The target is a PepSY domain-containing protein from Bradyrhizobium.

Target sequence: MRVTAVAMLISTAASAATVAREDDRERRDAVRRAVEAGDVLPLSQILPRLRGRVAGDVTGIDVERQRGRWRYEFRVIGRDGRVREVYVDARSGEIERIEEK

Starting nanobody, numbered sequentially along the chain: QVQLQESGGGLVQAGGSLRLSCAASGRIDSNYAMGWFRQAPGKEREFVAAVRLSSGTTYYADSVKGRFTISRDNAKNTVFLQMNSLKPEDTAVYYCAGAKWLDDDGGLAIFDYWGKGTQVTVSS

Predicted complex (target, then binder):
């Protein structure tokens, strides 16, 4: 089962927004427990490091778990206006890859 | 391994100009970008300008557009930041940076190589 987190953005859709908020809360709780257990680095540590080294704007943050491993997914708009997904291994904090969306 | 050396920082009055230089040593991949970040006391380091080495395409933070110009001399592995119309708000340590992560299609640069920084102080 894949857990997909959507970055919290202001939304106008009431019922869709309510479901997204609950799903986001469950994912945030799971990530918080993983950080407390020492399994992943906290977003509060990783996000500023990424922002301080990227020529672009971070506009979205997601987290996913596959086969017991956590990965942060940052949506970044480059200065060329194109959108990229930057995948960061949550345990090590290292960038794994960059994909164009 | 790439090493970066900044020069050209100093004290200047508001409205003045400075030119920063950054020399890179070692092998630089043609897909690399080089650029400048700055950090004022108590603030996060922020992007200033970058140039993609293969194409010469330049990128600027909104706060410096029209005042700063980044350029490069690939024969000497050097980038320059011409800073005009300086304001007290430009006071910071300026870091030269090189990108390790640069996708084949794009202008997304994620910088992993850093110089030691050079102080720029703009007095009113």
């Amino acid at each position: 089962m894949r857990v997909t987190a959507v970055a919290m953005l202001i939304s106008t859709a009431a019922s869709a927004a309510t479901v997204a908020r609950e799903d986001d809360r469950e994912r945030r709780d799971a990530v918080r427990r993983a950080v407390e257990a020492g399994d992943v680095l906290p977003l509060s540590q990783i996000l500023p490091r990424l922002r301080g080294r990227v020529a672009g704007d971070v506009t979205g943050i997601d987290v996913e778990r596959q086969r017991g491993r956590w990965r942060y997914e940052f949506r970044v708009i480059g200065r060329d206006g194109r959108v990229r997904e930057v995948y960061v291994d949550a345990r090590s904090g290292e960038i794994e890859r960059i994909e164009e969306k | 391994q790439v090493q970066l050396q900044e020069s050209g920082g100093g004290l200047v009055q508001a409205g003045g100009s400075l030119r920063l230089s950054c020399a890179a040593s070692g092998r630089i991949d043609s897909n690399y970008a080089m650029g400048w970040f700055r950090q004022a006391p108590g603030k996060e380091r922020e992007f200033v300008a970058a140039v993609r080495l293969s194409s010469g395409t330049t990128y600027y933070a909104d706060s410096v557009k029209g005042r700063f110009t980044i350029s490069r001399d690939n024969a000497k592995n050097t980038v320059f930041l011409q800073m005009n119309s300086l304001k007290p708000e430009d006071t910071a340590v300026y870091y030269c940076a090189g990108a390790k992560w640069l996708d084949d299609d794009g202008g997304l640069a994620i910088f992993d190589y850093w110089g030691k920084g050079t102080q720029v102080t703009v007095s009113s």

All structures here were modelled, so every effect on binding is a prediction rather than a measurement.

The G107N variant was predicted to be a worse binder than the starting design. Binder G107, in CDR3, had only grazed target D80 and R84, and with asparagine there the complex could not be modelled reliably. The loop may need glycine's small size or backbone freedom at this point. The starting design remained the reference.

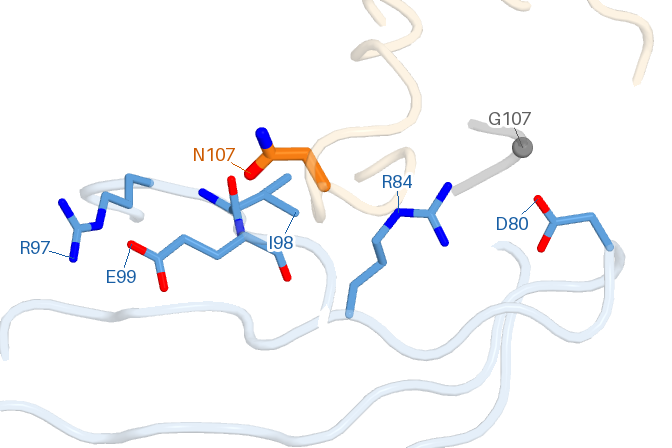
G107N laid onto the earlier design's pose near target D80, R84 and I98, with the old side chain gray, the new one orange and target residues blue. In every panel, a dashed line is a polar contact in that particular model; the description keeps to bonds found in a majority of the models.

The G106A swap came out as affinity-enhancing in the prediction. The CDR3 glycine had made no consistent contact, while alanine brushed target D80 and R82. Elsewhere, binder D62 gained a salt bridge with target R79 and binder L108 settled against target A55, although binder F111 lost its packing on target R53. The methyl group touched so little that it may have acted mainly by restricting the loop's shape. This variant became the reference.

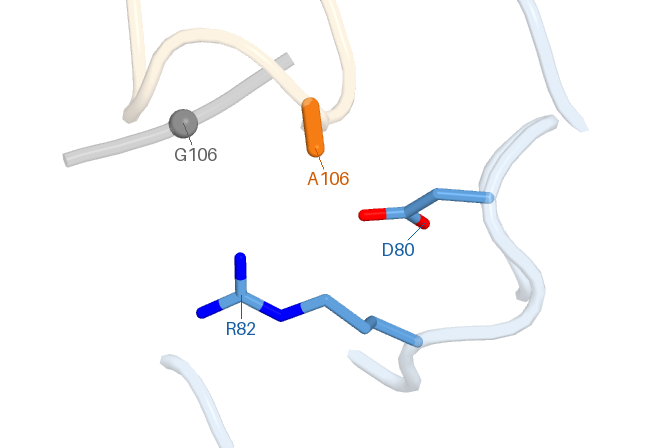
G106A beside target D80 and R82, with the old binder laid onto the new pose.

The W101Y variant bound the target less well, by prediction. Both aromatic residues at this CDR3 position lay against target I98. Binder G107 gained a backbone hydrogen bond with target R79 and binder F111 recovered its packing on target R53, while binder L108 left target A55. These contacts did not clearly explain the decline, and tryptophan was kept.

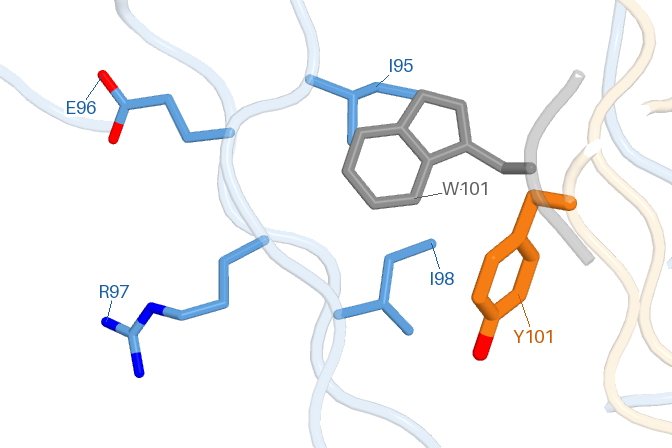
W101Y alongside target residues I95 to I98.

L108D was expected to weaken the complex severely. In the reference, this CDR3 leucine rested on target A55, V76 and R84, and the aspartate variant gave no dependable pose. A nearby arginine might seem to invite an acid, but the surface here is largely nonpolar. The swap probably removed hydrophobic packing and put a charge where water could not easily reach it. Leucine stayed.

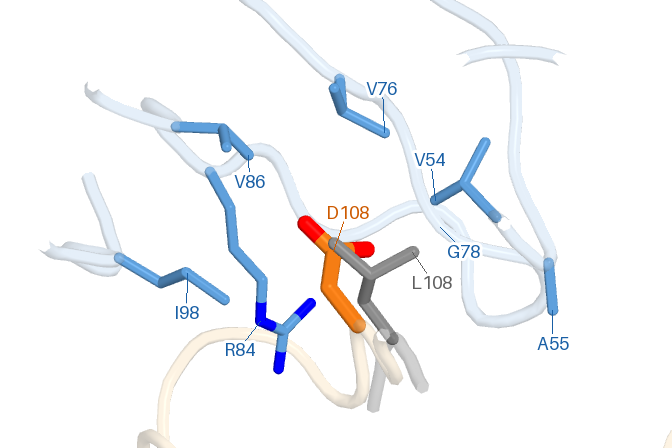
L108D laid onto the earlier design's pose, among target V54, A55, V76, R84 and I98.

My read on A109L was a gain in predicted affinity. The CDR3 alanine had held target A55 through a hydrogen bond between the two backbones. Leucine preserved that bond and added side-chain packing on the same residue, while neighbouring binder L108 shifted from target A55 to I98. The extra nonpolar contact plausibly accounted for the gain, and the reference now carried G106A+A109L.

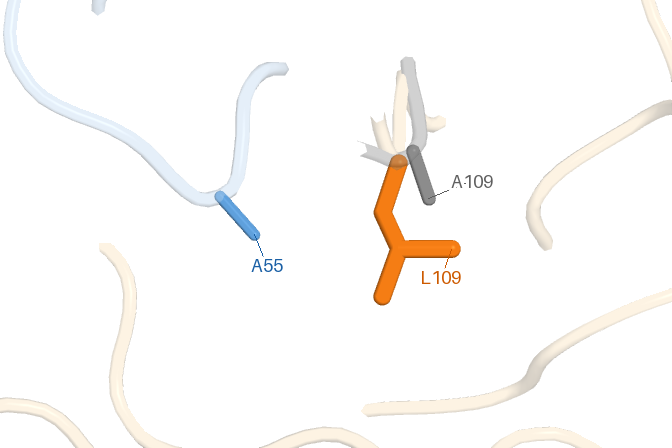
A109L next to target A55.

With Y59N, the binder's modelled hold on the target became much looser. The CDR2 tyrosine had lain against both R79 and D80 in a target loop, whereas asparagine reached only R79. A broad ring can cover neighbouring residues in a way that a short amide cannot, which likely mattered here. The swap was dropped.

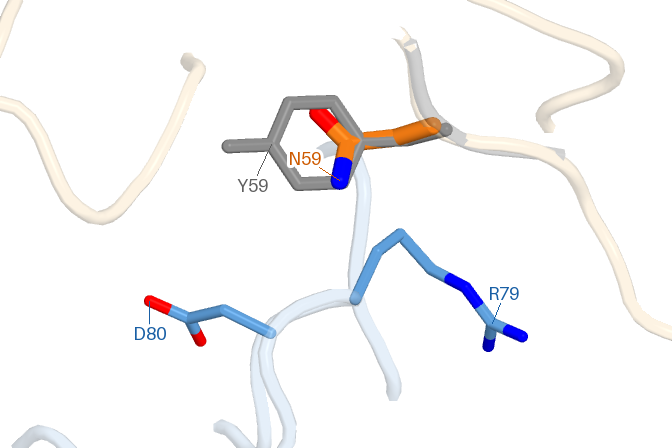
Y59N at target R79 and D80.

D112E was scored as a far worse binder in the prediction. The CDR3 aspartate had formed a salt bridge with R53, on a target helix, but glutamate hardly met that arginine. The bridge from binder D62 to target R79 also disappeared, as did binder L108's contact with target I98, though binder I110 picked up target V54. Since the charge was unchanged, the pairing seemed to depend on side-chain length as well. D112 was retained.

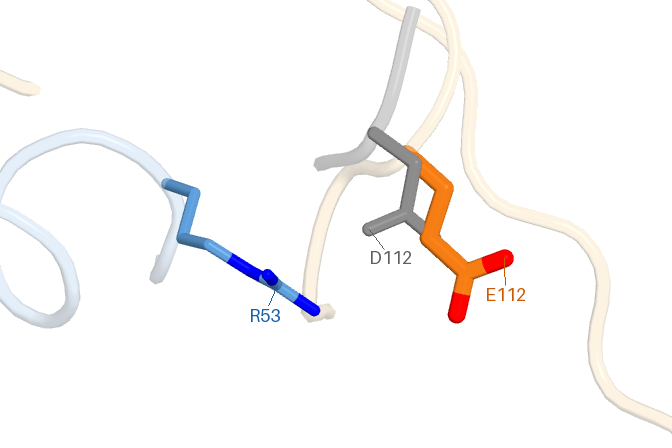
D112E facing target R53.

The prediction for L109I was strongly affinity-reducing. Isoleucine kept the backbone hydrogen bond with target A55 but no longer packed on it, and binder D62 lost its salt bridge with target R79. Isoleucine is the same size as leucine but branches closer to the backbone, so its shape probably suited this spot less well. The reference kept L109.

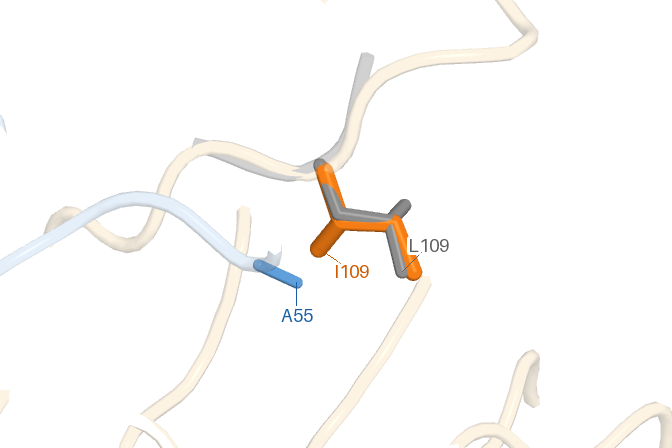
L109I beside target A55.

The I110Y variant was computed to bind much more poorly. This CDR3 isoleucine had nestled among target R53, I95 and I98, and no trustworthy pose emerged with tyrosine. A rigid ring tipped with a hydroxyl may have been too large or too polar for that space. It was not carried forward.

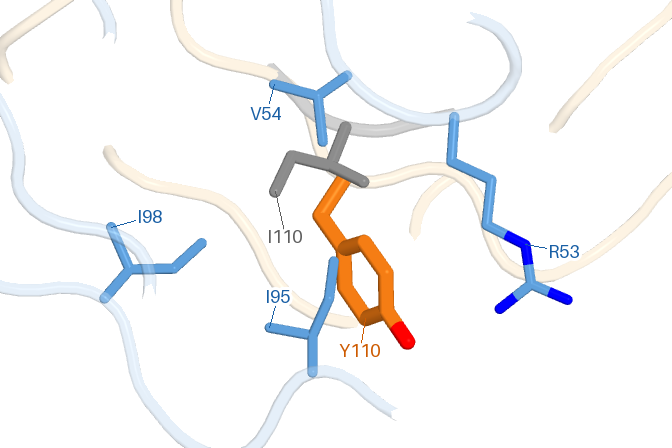
I110Y among target R53, V54, I95 and I98.

D105S was expected to strengthen the complex. In the reference, this CDR3 aspartate had no lasting contact with the target, and serine made only a light one with target I98. In the starting design, however, binder D105 had sat near the like charge of target E100. Removing the acid may have eased that repulsion, although the immediate contacts explained little. The reference became D105S+G106A+A109L.

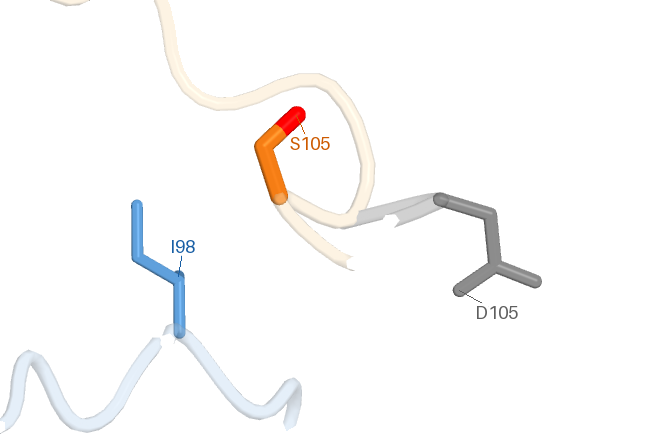
D105S near target I98, with the old binder laid onto the new pose.

For the binder swap S55G, I saw no real difference in predicted affinity. Neither serine nor glycine at this CDR2 position engaged the target consistently, so there was apparently little to gain or lose. The reference was unchanged.

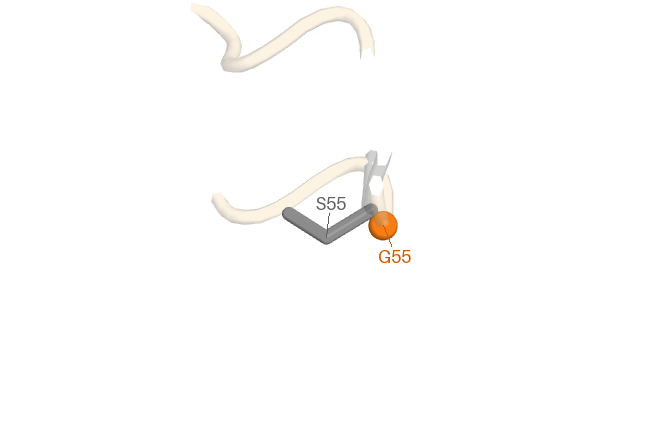
S55G, with no target residue close enough to be drawn.

I110F left the binder with a far looser predicted hold. Where isoleucine had fitted against target R53, I95 and I98, phenylalanine, like tyrosine, yielded no reliable model of the complex. Because phenylalanine has no hydroxyl, the likelier problem for both was the bulk and flatness of the ring. Isoleucine stayed in place.

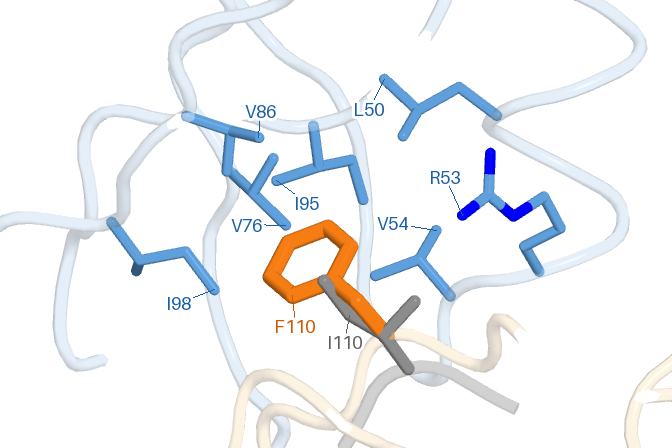
I110F with target R53, V54, I95 and I98 among the surrounding residues.

A106W made a much worse binder, according to the prediction. In the current reference, binder A106 hydrogen-bonded through its backbone to target R84 and packed against target E100. Tryptophan gave up both and leaned on target I98 instead. With alanine favored over both glycine and tryptophan, this position appeared to suit a small side chain that lets the backbone approach the target. A106 was kept.

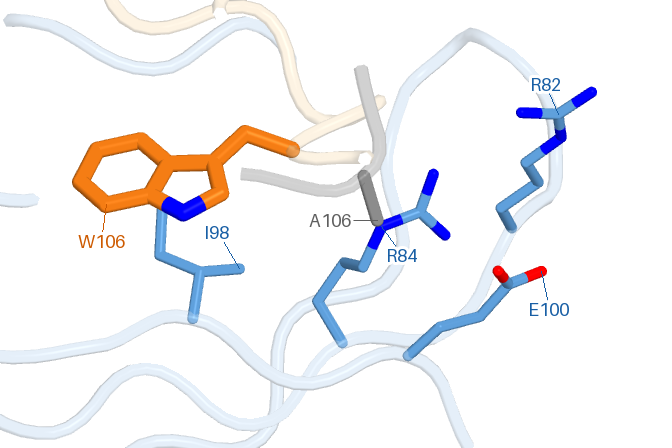
A106W near target R82, R84, I98 and E100.

L108Y was classed as sharply affinity-reducing in the modelling. The leucine by now sat against target V54 and the strand residues V76, R84 and I98, and the tyrosine variant could not be placed with confidence. Taken with L108D, this suggested a snug nonpolar hollow that accommodates neither a charge nor a large polar ring. The swap was set aside.

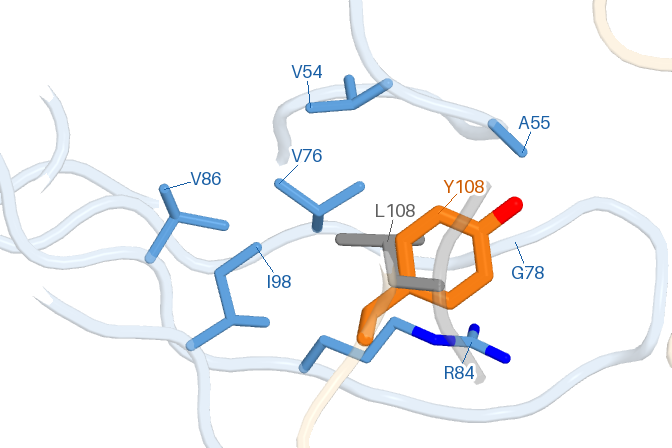
L108Y laid onto the earlier design's pose, among target V54, V76, R84 and I98.

The D112Y variant had far weaker predicted binding. The salt bridge with target R53 gave way to a glancing contact. Binder Y60 also lost a backbone hydrogen bond to target R79, and binder L108 came off target I98. Binder K65 moved away from the like charge of target R79, but that was evidently too little to compensate. Both replacements at position 112 thus pointed to a short acid as the best partner for target R53, and aspartate remained.

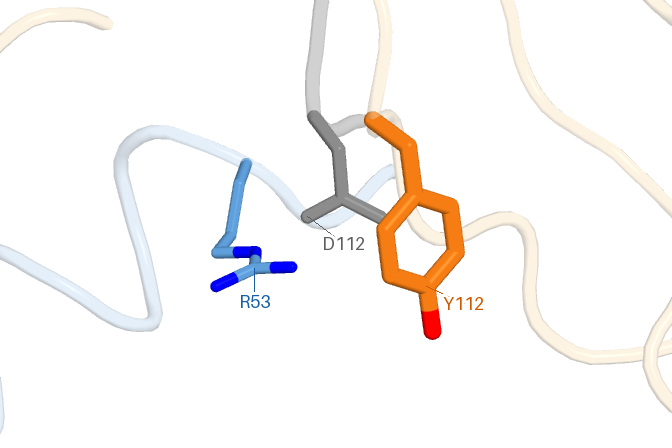
D112Y facing target R53.

L109F was expected to weaken the complex greatly. Phenylalanine kept both the backbone hydrogen bond and the packing on target A55, and binder I110 even gained contact with target V54. The contacts therefore did not account for the loss, and the reference stood.

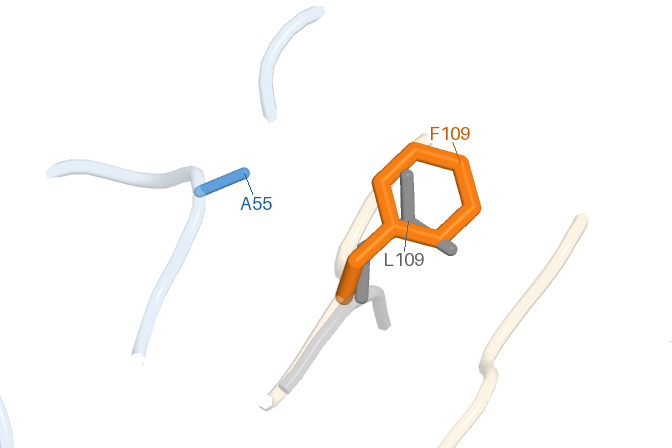
L109F next to target A55.

The best design overall was D105S+G106A+A109L. It was predicted to bind far better than the starting nanobody, with moderate confidence in the modelled interface.

Final sequence: QVQLQESGGGLVQAGGSLRLSCAASGRIDSNYAMGWFRQAPGKEREFVAAVRLSSGTTYYADSVKGRFTISRDNAKNTVFLQMNSLKPEDTAVYYCAGAKWLDDSAGLLIFDYWGKGTQVTVSS

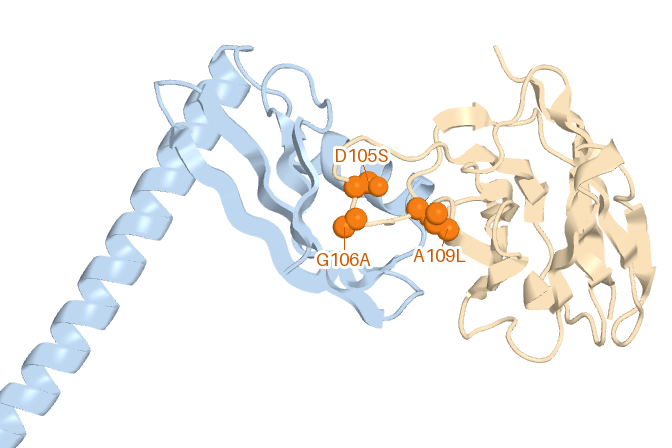
The whole final complex, with the target pale blue, the binder pale orange and the side chains that differ from the start as orange spheres.

For this target, the predictions favor a CDR3 that fits compact aliphatic side chains onto the nonpolar surface around target V54, V76, I95 and I98. Leucine at binder 108 and isoleucine at 110 carried that packing, while leucine at 109 covered target A55. Backbone hydrogen bonds from binder 109 to target A55 and from binder F111 to target R53 anchored the stretch. Target R53 was best matched by aspartate at binder 112. Earlier in the loop, the models preferred tryptophan at 101, serine over aspartate at 105, alanine at 106 and glycine at 107.

Outside CDR3, they favor keeping binder Y59 against target R79 and D80. The framework also contributed, though it was never varied: binder F37 covered target G52 to V54, binder F47 lay on target A55 and R79, and binder W114 lay on target R53. Binder E44 and D62 formed salt bridges with target R51 and R79, respectively.

The predictions argue against aromatic rings at binder 106, 108, 109, 110 and 112, a charge at 108, and a short amide at 59. Even conservative swaps, such as L109I and D112E, carried large predicted losses, so a side chain's exact length and branching appeared to matter here alongside its general chemistry.